User: The target is a response regulatory domain-containing protein from unclassified Candidatus Omnitrophota.

Target sequence: MADKKVLIVEDDEDLQTLYGLYLQGESFEICKAYNGIQAIDAVQKFCPDVIVLDMIMPKMDGEAFFLYLRTQLRITNVPVIIASVNEKIPPQMYAHGIQATLRKPFTVEILVDKIREALANSETAAPHKIMSRLKPPKENK

Starting binder: ERKKRRKIFKEILKLLARVLKRFEKKLKKFTPDTDEEEIERYKVKFEMIAESIKTIREKLKREQ

The predicted pose of the binder on its target:
Amino acid sequence: MADKKVLIVEDDEDLQTLYGLYLQGESFEICKAYNGIQAIDAVQKFCPDVIVLDMIMPKMDGEAFFLYLRTQLRITNVPVIIASVNEKIPPQMYAHGIQATLRKPFTVEILVDKIREALANSETAAPHKIMSRLKPPKENK
Amino acid sequence: ERKKRRKIFKEILKLLARVLKRFEKKLKKFTPDTDEEEIERYKVKFEMIAESIKTIREKLKREQ
């Protein structure tokens, strides 16, 4: 029985501390990334079950990381929860599959609820239609 | 398990209280010339932490 793994992508140290401590209290395993570049490395090493992603960060912002995750790394089966001060999310991100959005300000308890919903959805259904379309193998055999 | 969880959340409250004190000092340094987007970002972060403290306190009261 392994704890579920949450990658928190957030440049603010206070919010990272808030999220990290609260989620650890809820029995999640946590990895912290403070920008999109660190998040790319963390995704591949930590293999998270869910990603919490802030849209505004230095160096590589949240949109850039999300599109890289979905289109270059082709990781489409990991739910992503967007945390944003803006209600408007770039339309191309919706096309690549967002599990949920949380408009700041929100409480950490709401964040936990969304994480648990994302994990439950991944276990009970096999919808993998977040823009990733695997073509069937050729049937020339 | 409840006792361990309560101890963790009490520690979280202590940390968040220190963060709010730091935020209070920063807010006092803002002037009418301070960039409005900077002020709004700080207010949003302050509100997230303050509401989280309130939520944690309510959780601890319910679990007594």

Reply: All structures and outcomes here are computed predictions, and none has been checked by experiment.

User: What happens with I8F, K45E and M48K in the binder?

Reply: I8 grazes target G25. K45 contacts target L15 and forms salt bridges with D12 and D14, while M48 nestles among target L15, Y19, K104, P105 and F106. Computed binding drops sharply, and the binder cannot be placed reliably. Likely causes are an acid facing two aspartates and a charge in a largely hydrophobic pocket.

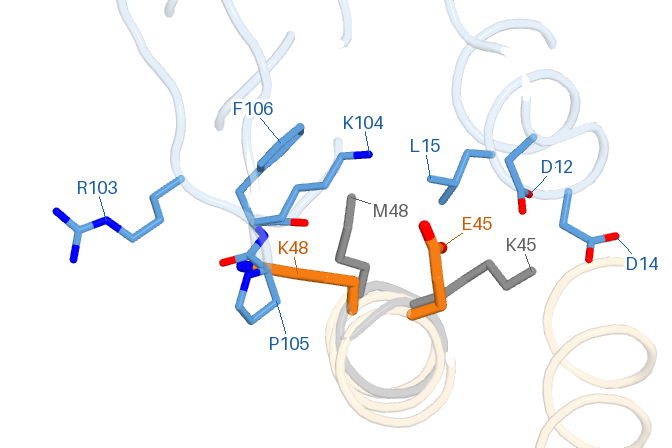
M48K and K45E overlaid on the starting pose near target D12, D14, L15 and F106, with old side chains gray, new ones orange and target residues blue. Throughout, dashed lines are the polar contacts of just the one model drawn; the text counts only contacts that most of the models share.

User: And E47G on the starting design?

Reply: E47 rests against target P105. The mutation is predicted to be neutral, so it is not kept. Glycine gives up that contact, which apparently contributes little.

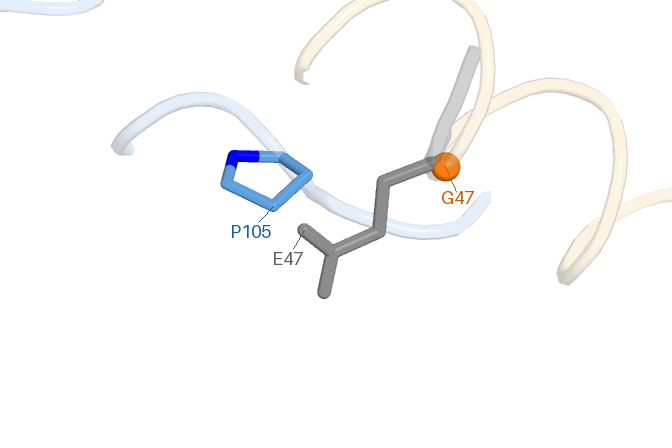
E47G beside target P105.

User: What about R22Y, F23Y and K59L?

Reply: R22 forms a salt bridge with target D14, and F23 leans on the same aspartate. K59 brushes target Y22, E26 and E109. The set is predicted to be strongly deleterious. No dependable binding pose emerges, and the three effects cannot be separated.

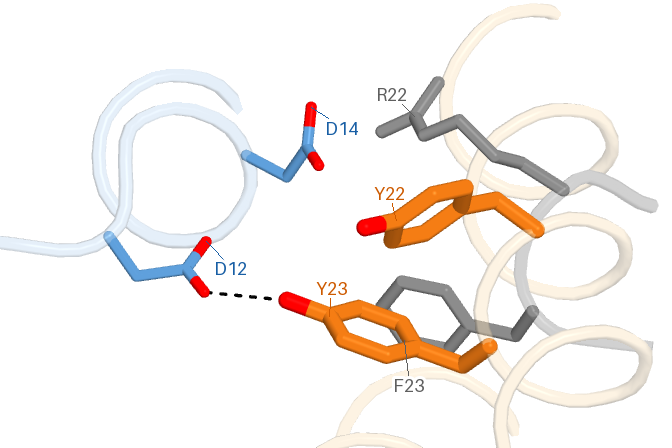
F23Y and R22Y near target D12 and D14.

User: How does R22I fare?

Reply: It replaces the arginine paired with target D14. Computed binding holds level, and the starting design remains the current lead. I22 makes no lasting target contact, while binder F9 picks up target E26. Losing this salt bridge therefore seems insufficient to explain the previous candidate.

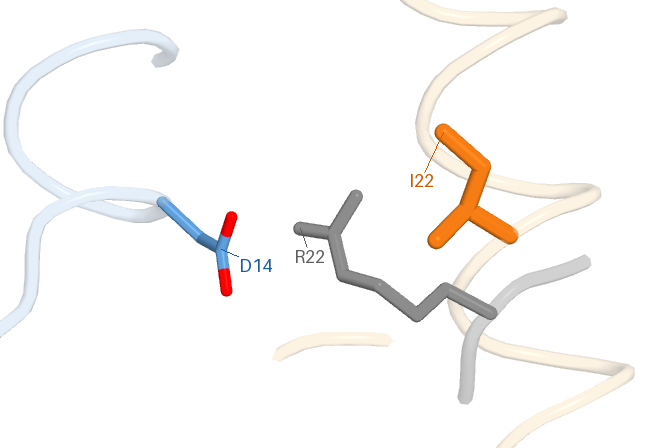
R22I beside target D14.

User: Suppose we combine V44I and S52F.

Reply: V44 lies against target K104 and P105. S52 contacts target L18 and hydrogen-bonds to the V108 backbone. The pair is predicted to be neutral and is set aside. I44 trades P105 for V85, and F52 touches L18, Y19 and V108. Extra nonpolar contact may offset the lost hydrogen bond.

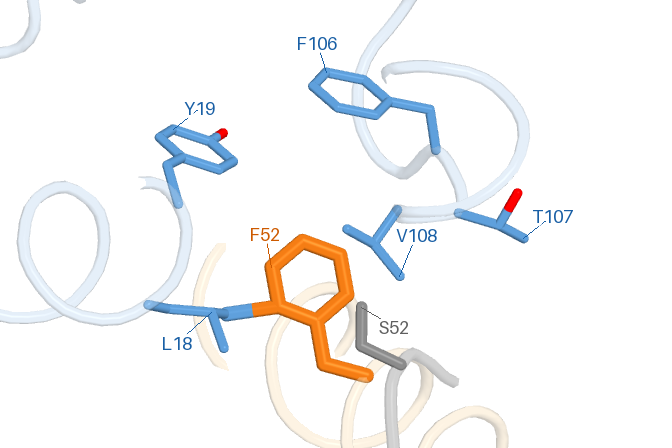
S52F among target L18, Y19, F106, T107 and V108.

User: What does I8F do alone?

Reply: I8 only skims target G25. Computed binding goes up, making this the current lead. F8 spreads across target L21, Q24 and G25, where the glycine probably leaves room for a flat ring. Binder R5 also gains a hydrogen bond to the G25 backbone, and binder R62 a salt bridge with target E109. This points to K45E, M48K or both as the first candidate's problem.

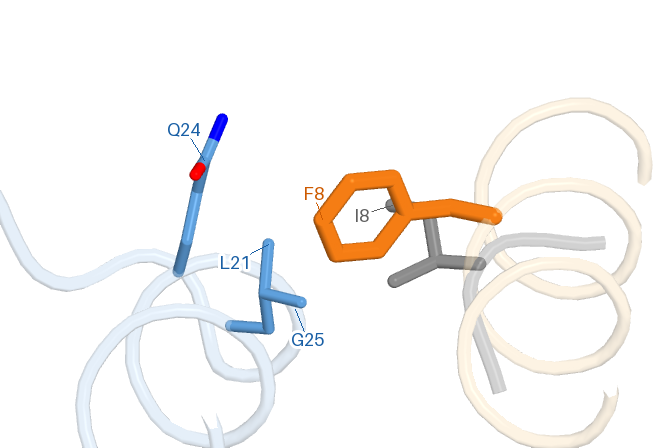
I8F beside target L21, Q24 and G25.

User: What if we add F9W, I12F and M48Y?

Reply: F9 touches target Y22 and G25, I12 touches target L21, and M48 occupies the pocket between target L15 and F106. Together they are predicted to be neutral, leaving the current lead in place. W9 keeps the same partners, F12 adds target L18 and Y22, and Y48 adds L18 and a hydrogen bond to target Y19. The binder loses R5's salt bridge with target E26 and S52's contact with V108, so gains and losses may cancel.

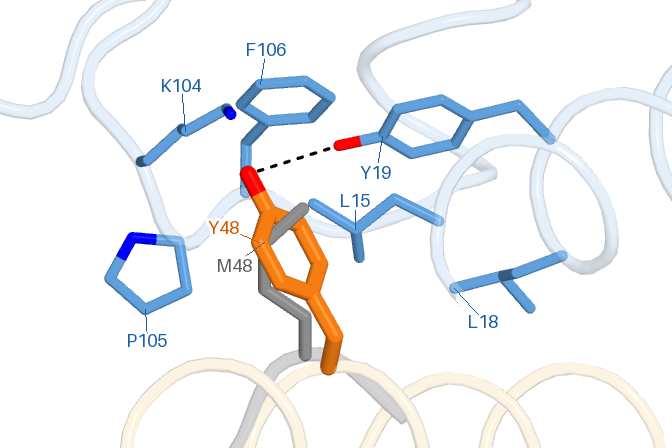
M48Y among target L15, L18, Y19, K104, P105 and F106.

User: How about V19I?

Reply: V19 sits against target D14. The mutation is predicted to be beneficial and joins I8F in the current lead. I19 still touches D14, and binder R62 loses its salt bridge with target E109, so the contacts do not explain the gain. Isoleucine may fit more snugly or suit the helix better than valine.

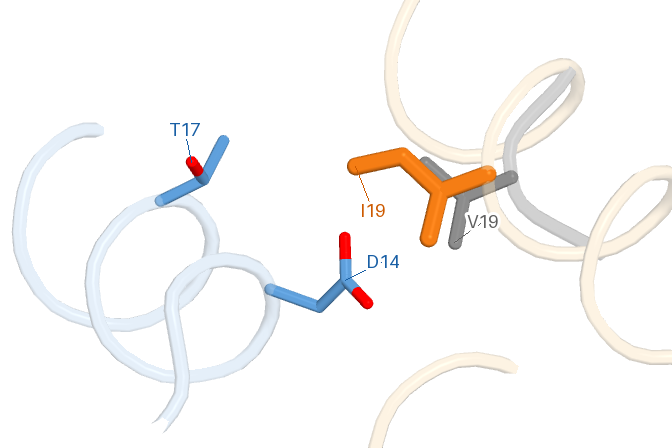
V19I near target D14 and T17.

User: What is the effect of K21P?

Reply: K21, in the binder's first helix, has no lasting contact with the target. Computed binding goes down steeply, and the mutation is discarded. P21 makes no such contact either. Proline lacks the amide hydrogen needed for helical hydrogen bonding, so it probably disturbs the helix that presents the binding residues.

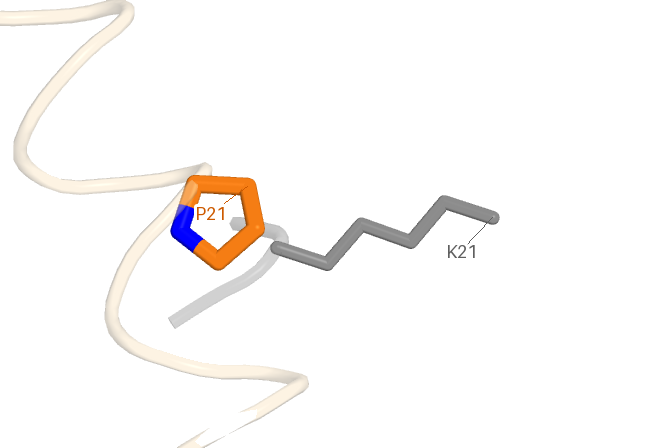
K21P, with no target residue close enough to draw.

User: And F8Y with R41K?

Reply: F8 covers target L21, Q24 and G25, while R41 has no persistent partner on the target in the current lead. Computed binding rises, and both mutations carry forward. Y8 retains the ring contacts and adds a hydrogen bond to the L21 backbone, whereas K41 just grazes target D12. The new bond is a plausible cause, though this pair cannot establish that.

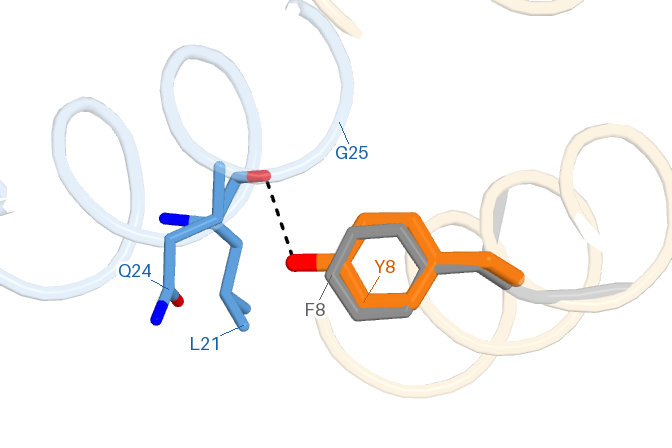
F8Y beside target L21, Q24 and G25.

User: What comes of K10Q, E51V and S52N?

Reply: K10 makes no regular target contact, E51 brushes target T107, and S52 now simply rests on target V108. This combination is predicted to be beneficial and becomes the current lead. N52 contacts target L18, T107 and V108 and hydrogen-bonds to the F106 and V108 backbone. Q10 stays clear, and V51 still only brushes T107. Elsewhere, binder I49 gains target L18, while K45 loses its salt bridge with target D14. Asparagine's amide, able to donate and accept hydrogen bonds, suits exposed backbone and may drive the gain, but it is not isolated.

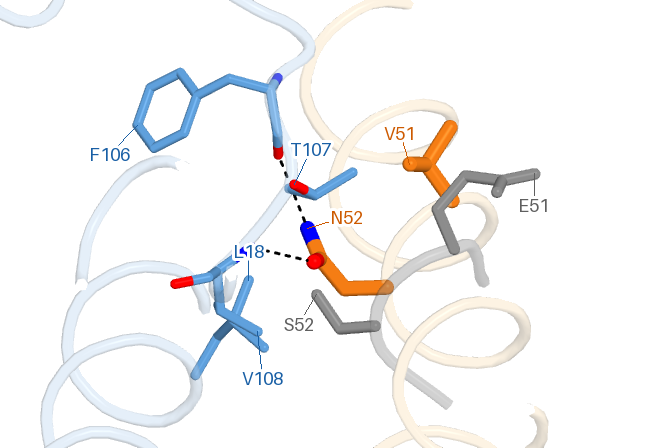
S52N and E51V near target L18, F106, T107 and V108.

User: Does I12V change anything?

Reply: I12 leans on target L21. The prediction is neutral, so the current lead keeps isoleucine. Valine still reaches L21, suggesting that a smaller hydrophobic side chain is enough.

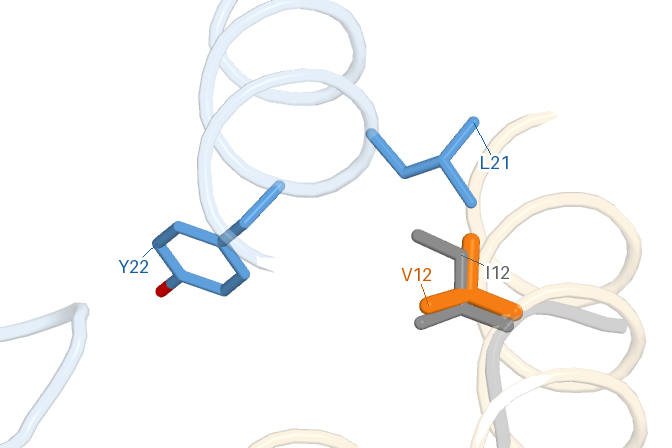
I12V near target L21 and Y22.

User: What about Y8W?

Reply: Y8 lies over target L21 and G25 and hydrogen-bonds to the L21 backbone. Tryptophan is predicted to be deleterious and is not adopted. W8 preserves those interactions and adds target Q24, but binder N52 loses its packing against target V108, and binder K59 loses target Y22. The larger ring may shift the binder's overall seating.

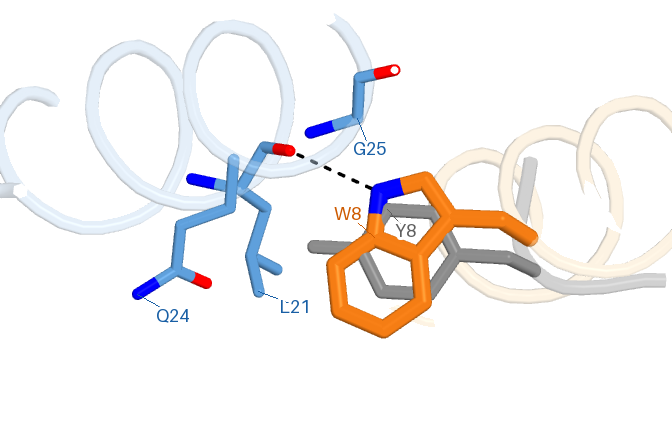
Y8W beside target L21, Q24 and G25.

User: And Y8F?

Reply: This removes the hydroxyl from the tyrosine bonded to target L21. Computed binding goes down, so Y8 stays. F8 touches target Y22 and G25 but no longer L21. Binder F9 loses Y22 and G25, and binder R5 loses its hydrogen bond to G25. The hydroxyl appears to hold this end of the helix in position, supporting a role for F8Y in the earlier gain.

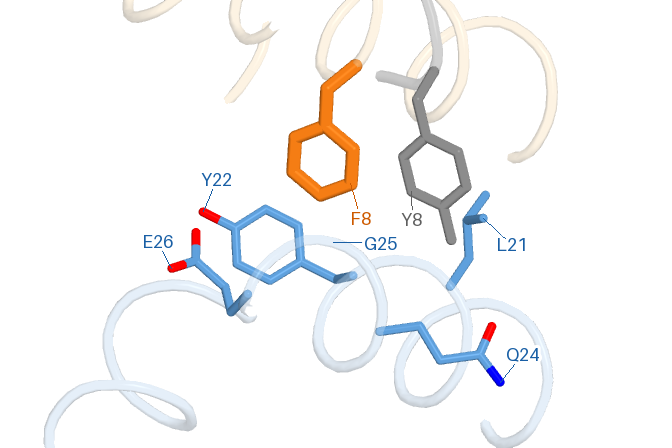
Y8F near target L21, Y22, Q24, G25 and E26.

User: How do F9Y, I12V and T55L do together?

Reply: F9 contacts target Y22 and G25, I12 target L21, and T55 target E109. The trio is predicted to be strongly deleterious and is dropped. Y9 retains only a glancing contact with Y22, while V12 and L55 keep their partners. Several salt bridges rearrange, including the loss of binder K59's with target E26. Since I12V alone is neutral, suspicion falls on the other two.

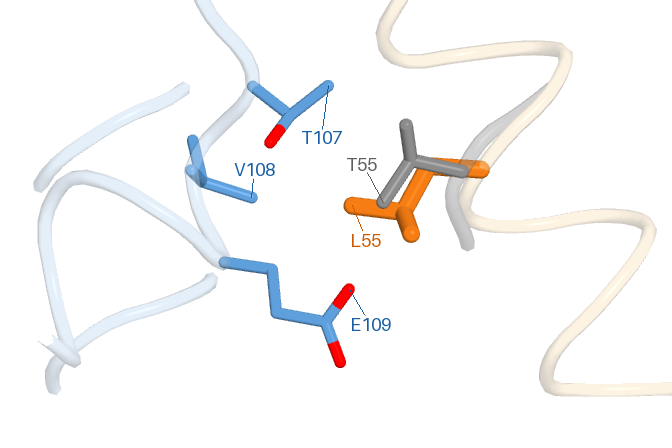
T55L near target T107, V108 and E109.

User: What does T55L do by itself?

Reply: T55 sits against target E109. Computed binding falls, though less than with the trio, and threonine stays. L55 touches both E109 and target T107, but binder R5 loses its bonds to target G25 and E26, and binder Y8 loses its packing against target L21. A bulkier side chain here may tilt the binder. The trio's larger drop hints at an added cost from F9Y.

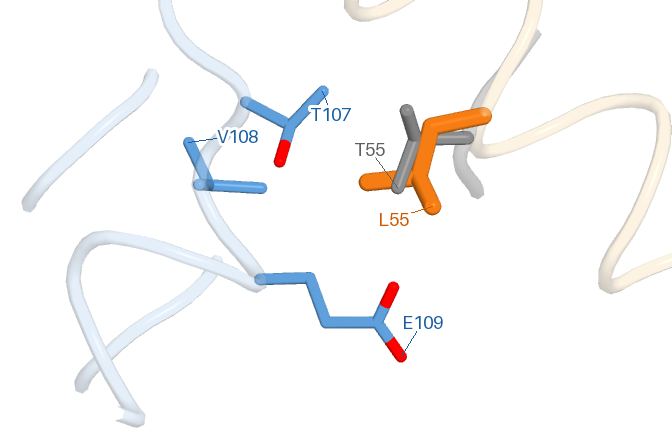
T55L alone beside target T107, V108 and E109.

User: How about I56D?

Reply: I56 rests against target Y22. The predicted effect is strongly deleterious, and the current lead stands. D56 keeps that contact and even hydrogen-bonds to Y22, while binder R5's bond to target G25 and N52's packing against V108 disappear. One hydrogen bond probably cannot repay the cost of putting a charge in a hydrophobic contact.

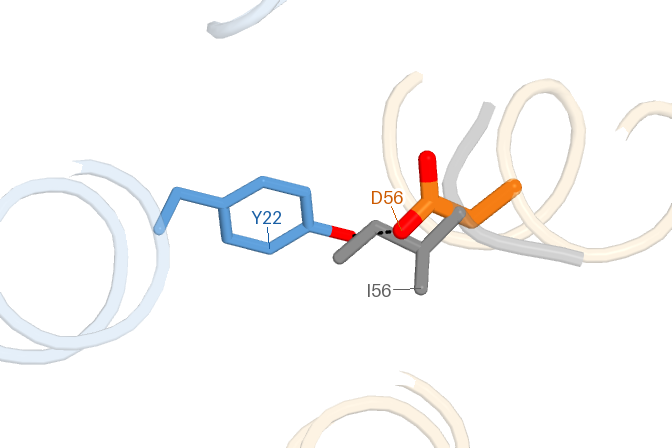
I56D beside target Y22.

User: What happens with I49V, T55L and R62E?

Reply: I49 touches target L18, T55 touches target E109, and R62 again forms a salt bridge with E109. Computed binding goes down, so none is kept. V49 and E62 lose their target contacts, while L55 again reaches T107 and E109. T55L alone is already deleterious in the predictions, so the cost of the other two is unclear.

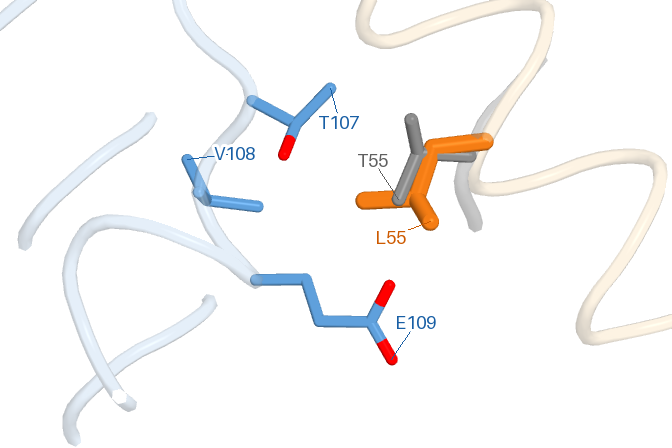
T55L in this combination, near target T107, V108 and E109.

User: And E11A?

Reply: E11, in the binder's first helix, has no consistent target contact. Computed binding is essentially unchanged, and the mutation is not carried forward. A11 also stays off the target, and alanine is unlikely to upset a helix.

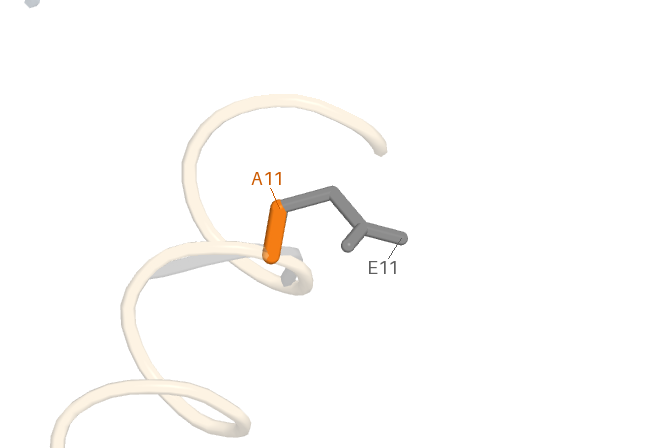
E11A, with no target residue close enough to draw.

User: Which design is best overall?

Reply: It is the current lead, carrying I8Y, K10Q, V19I, R41K, E51V and S52N. Its predicted binding is far better than the starting design's, and its interface is modelled with confidence.

Final binder: ERKKRRKYFQEILKLLARILKRFEKKLKKFTPDTDEEEIEKYKVKFEMIAVNIKTIREKLKREQ

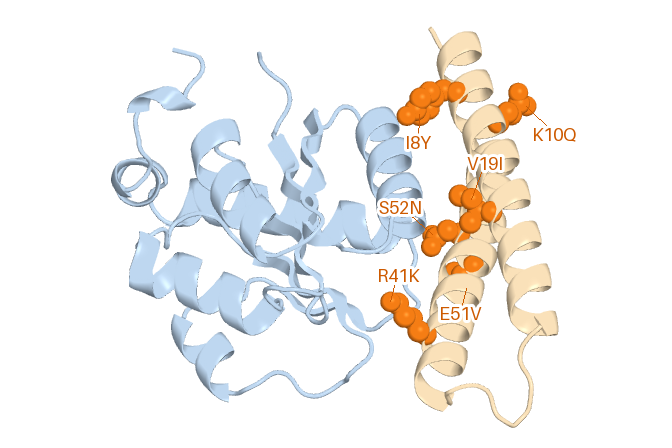
The final complex, with the target pale blue, the binder pale orange and side chains that differ from the start as orange spheres.

User: What does this target want from a binder?

Reply: The predictions favor two helices laying hydrophobic side chains along target L15, L18, Y19, L21 and Y22, with polar groups meeting exposed backbone.

On the binder's first helix, position 8 prefers tyrosine, which covers target L21 and G25 and bonds to the L21 backbone. Phenylalanine and tryptophan both do less well. Binder F9, I12 and L16 continue the hydrophobic face, with valine tolerated at 12, and isoleucine is favored over valine at 19.

On the second helix, M48 fills the pocket between target L15 and F106, and N52 bonds to the F106 and V108 backbone, although neither is varied alone. Position 55 favors threonine over leucine, and 56 isoleucine over aspartate. Binder R5, K45, K59 and R62 complement target D12, E26 and E109, while the side chains of binder R22 and E47 appear dispensable.

The predictions argue against proline within the first helix, charge at hydrophobic contacts and, less certainly, an acid facing target D12 and D14. They also discourage adding bulk merely to gain contacts, since a local gain can come with losses across the interface.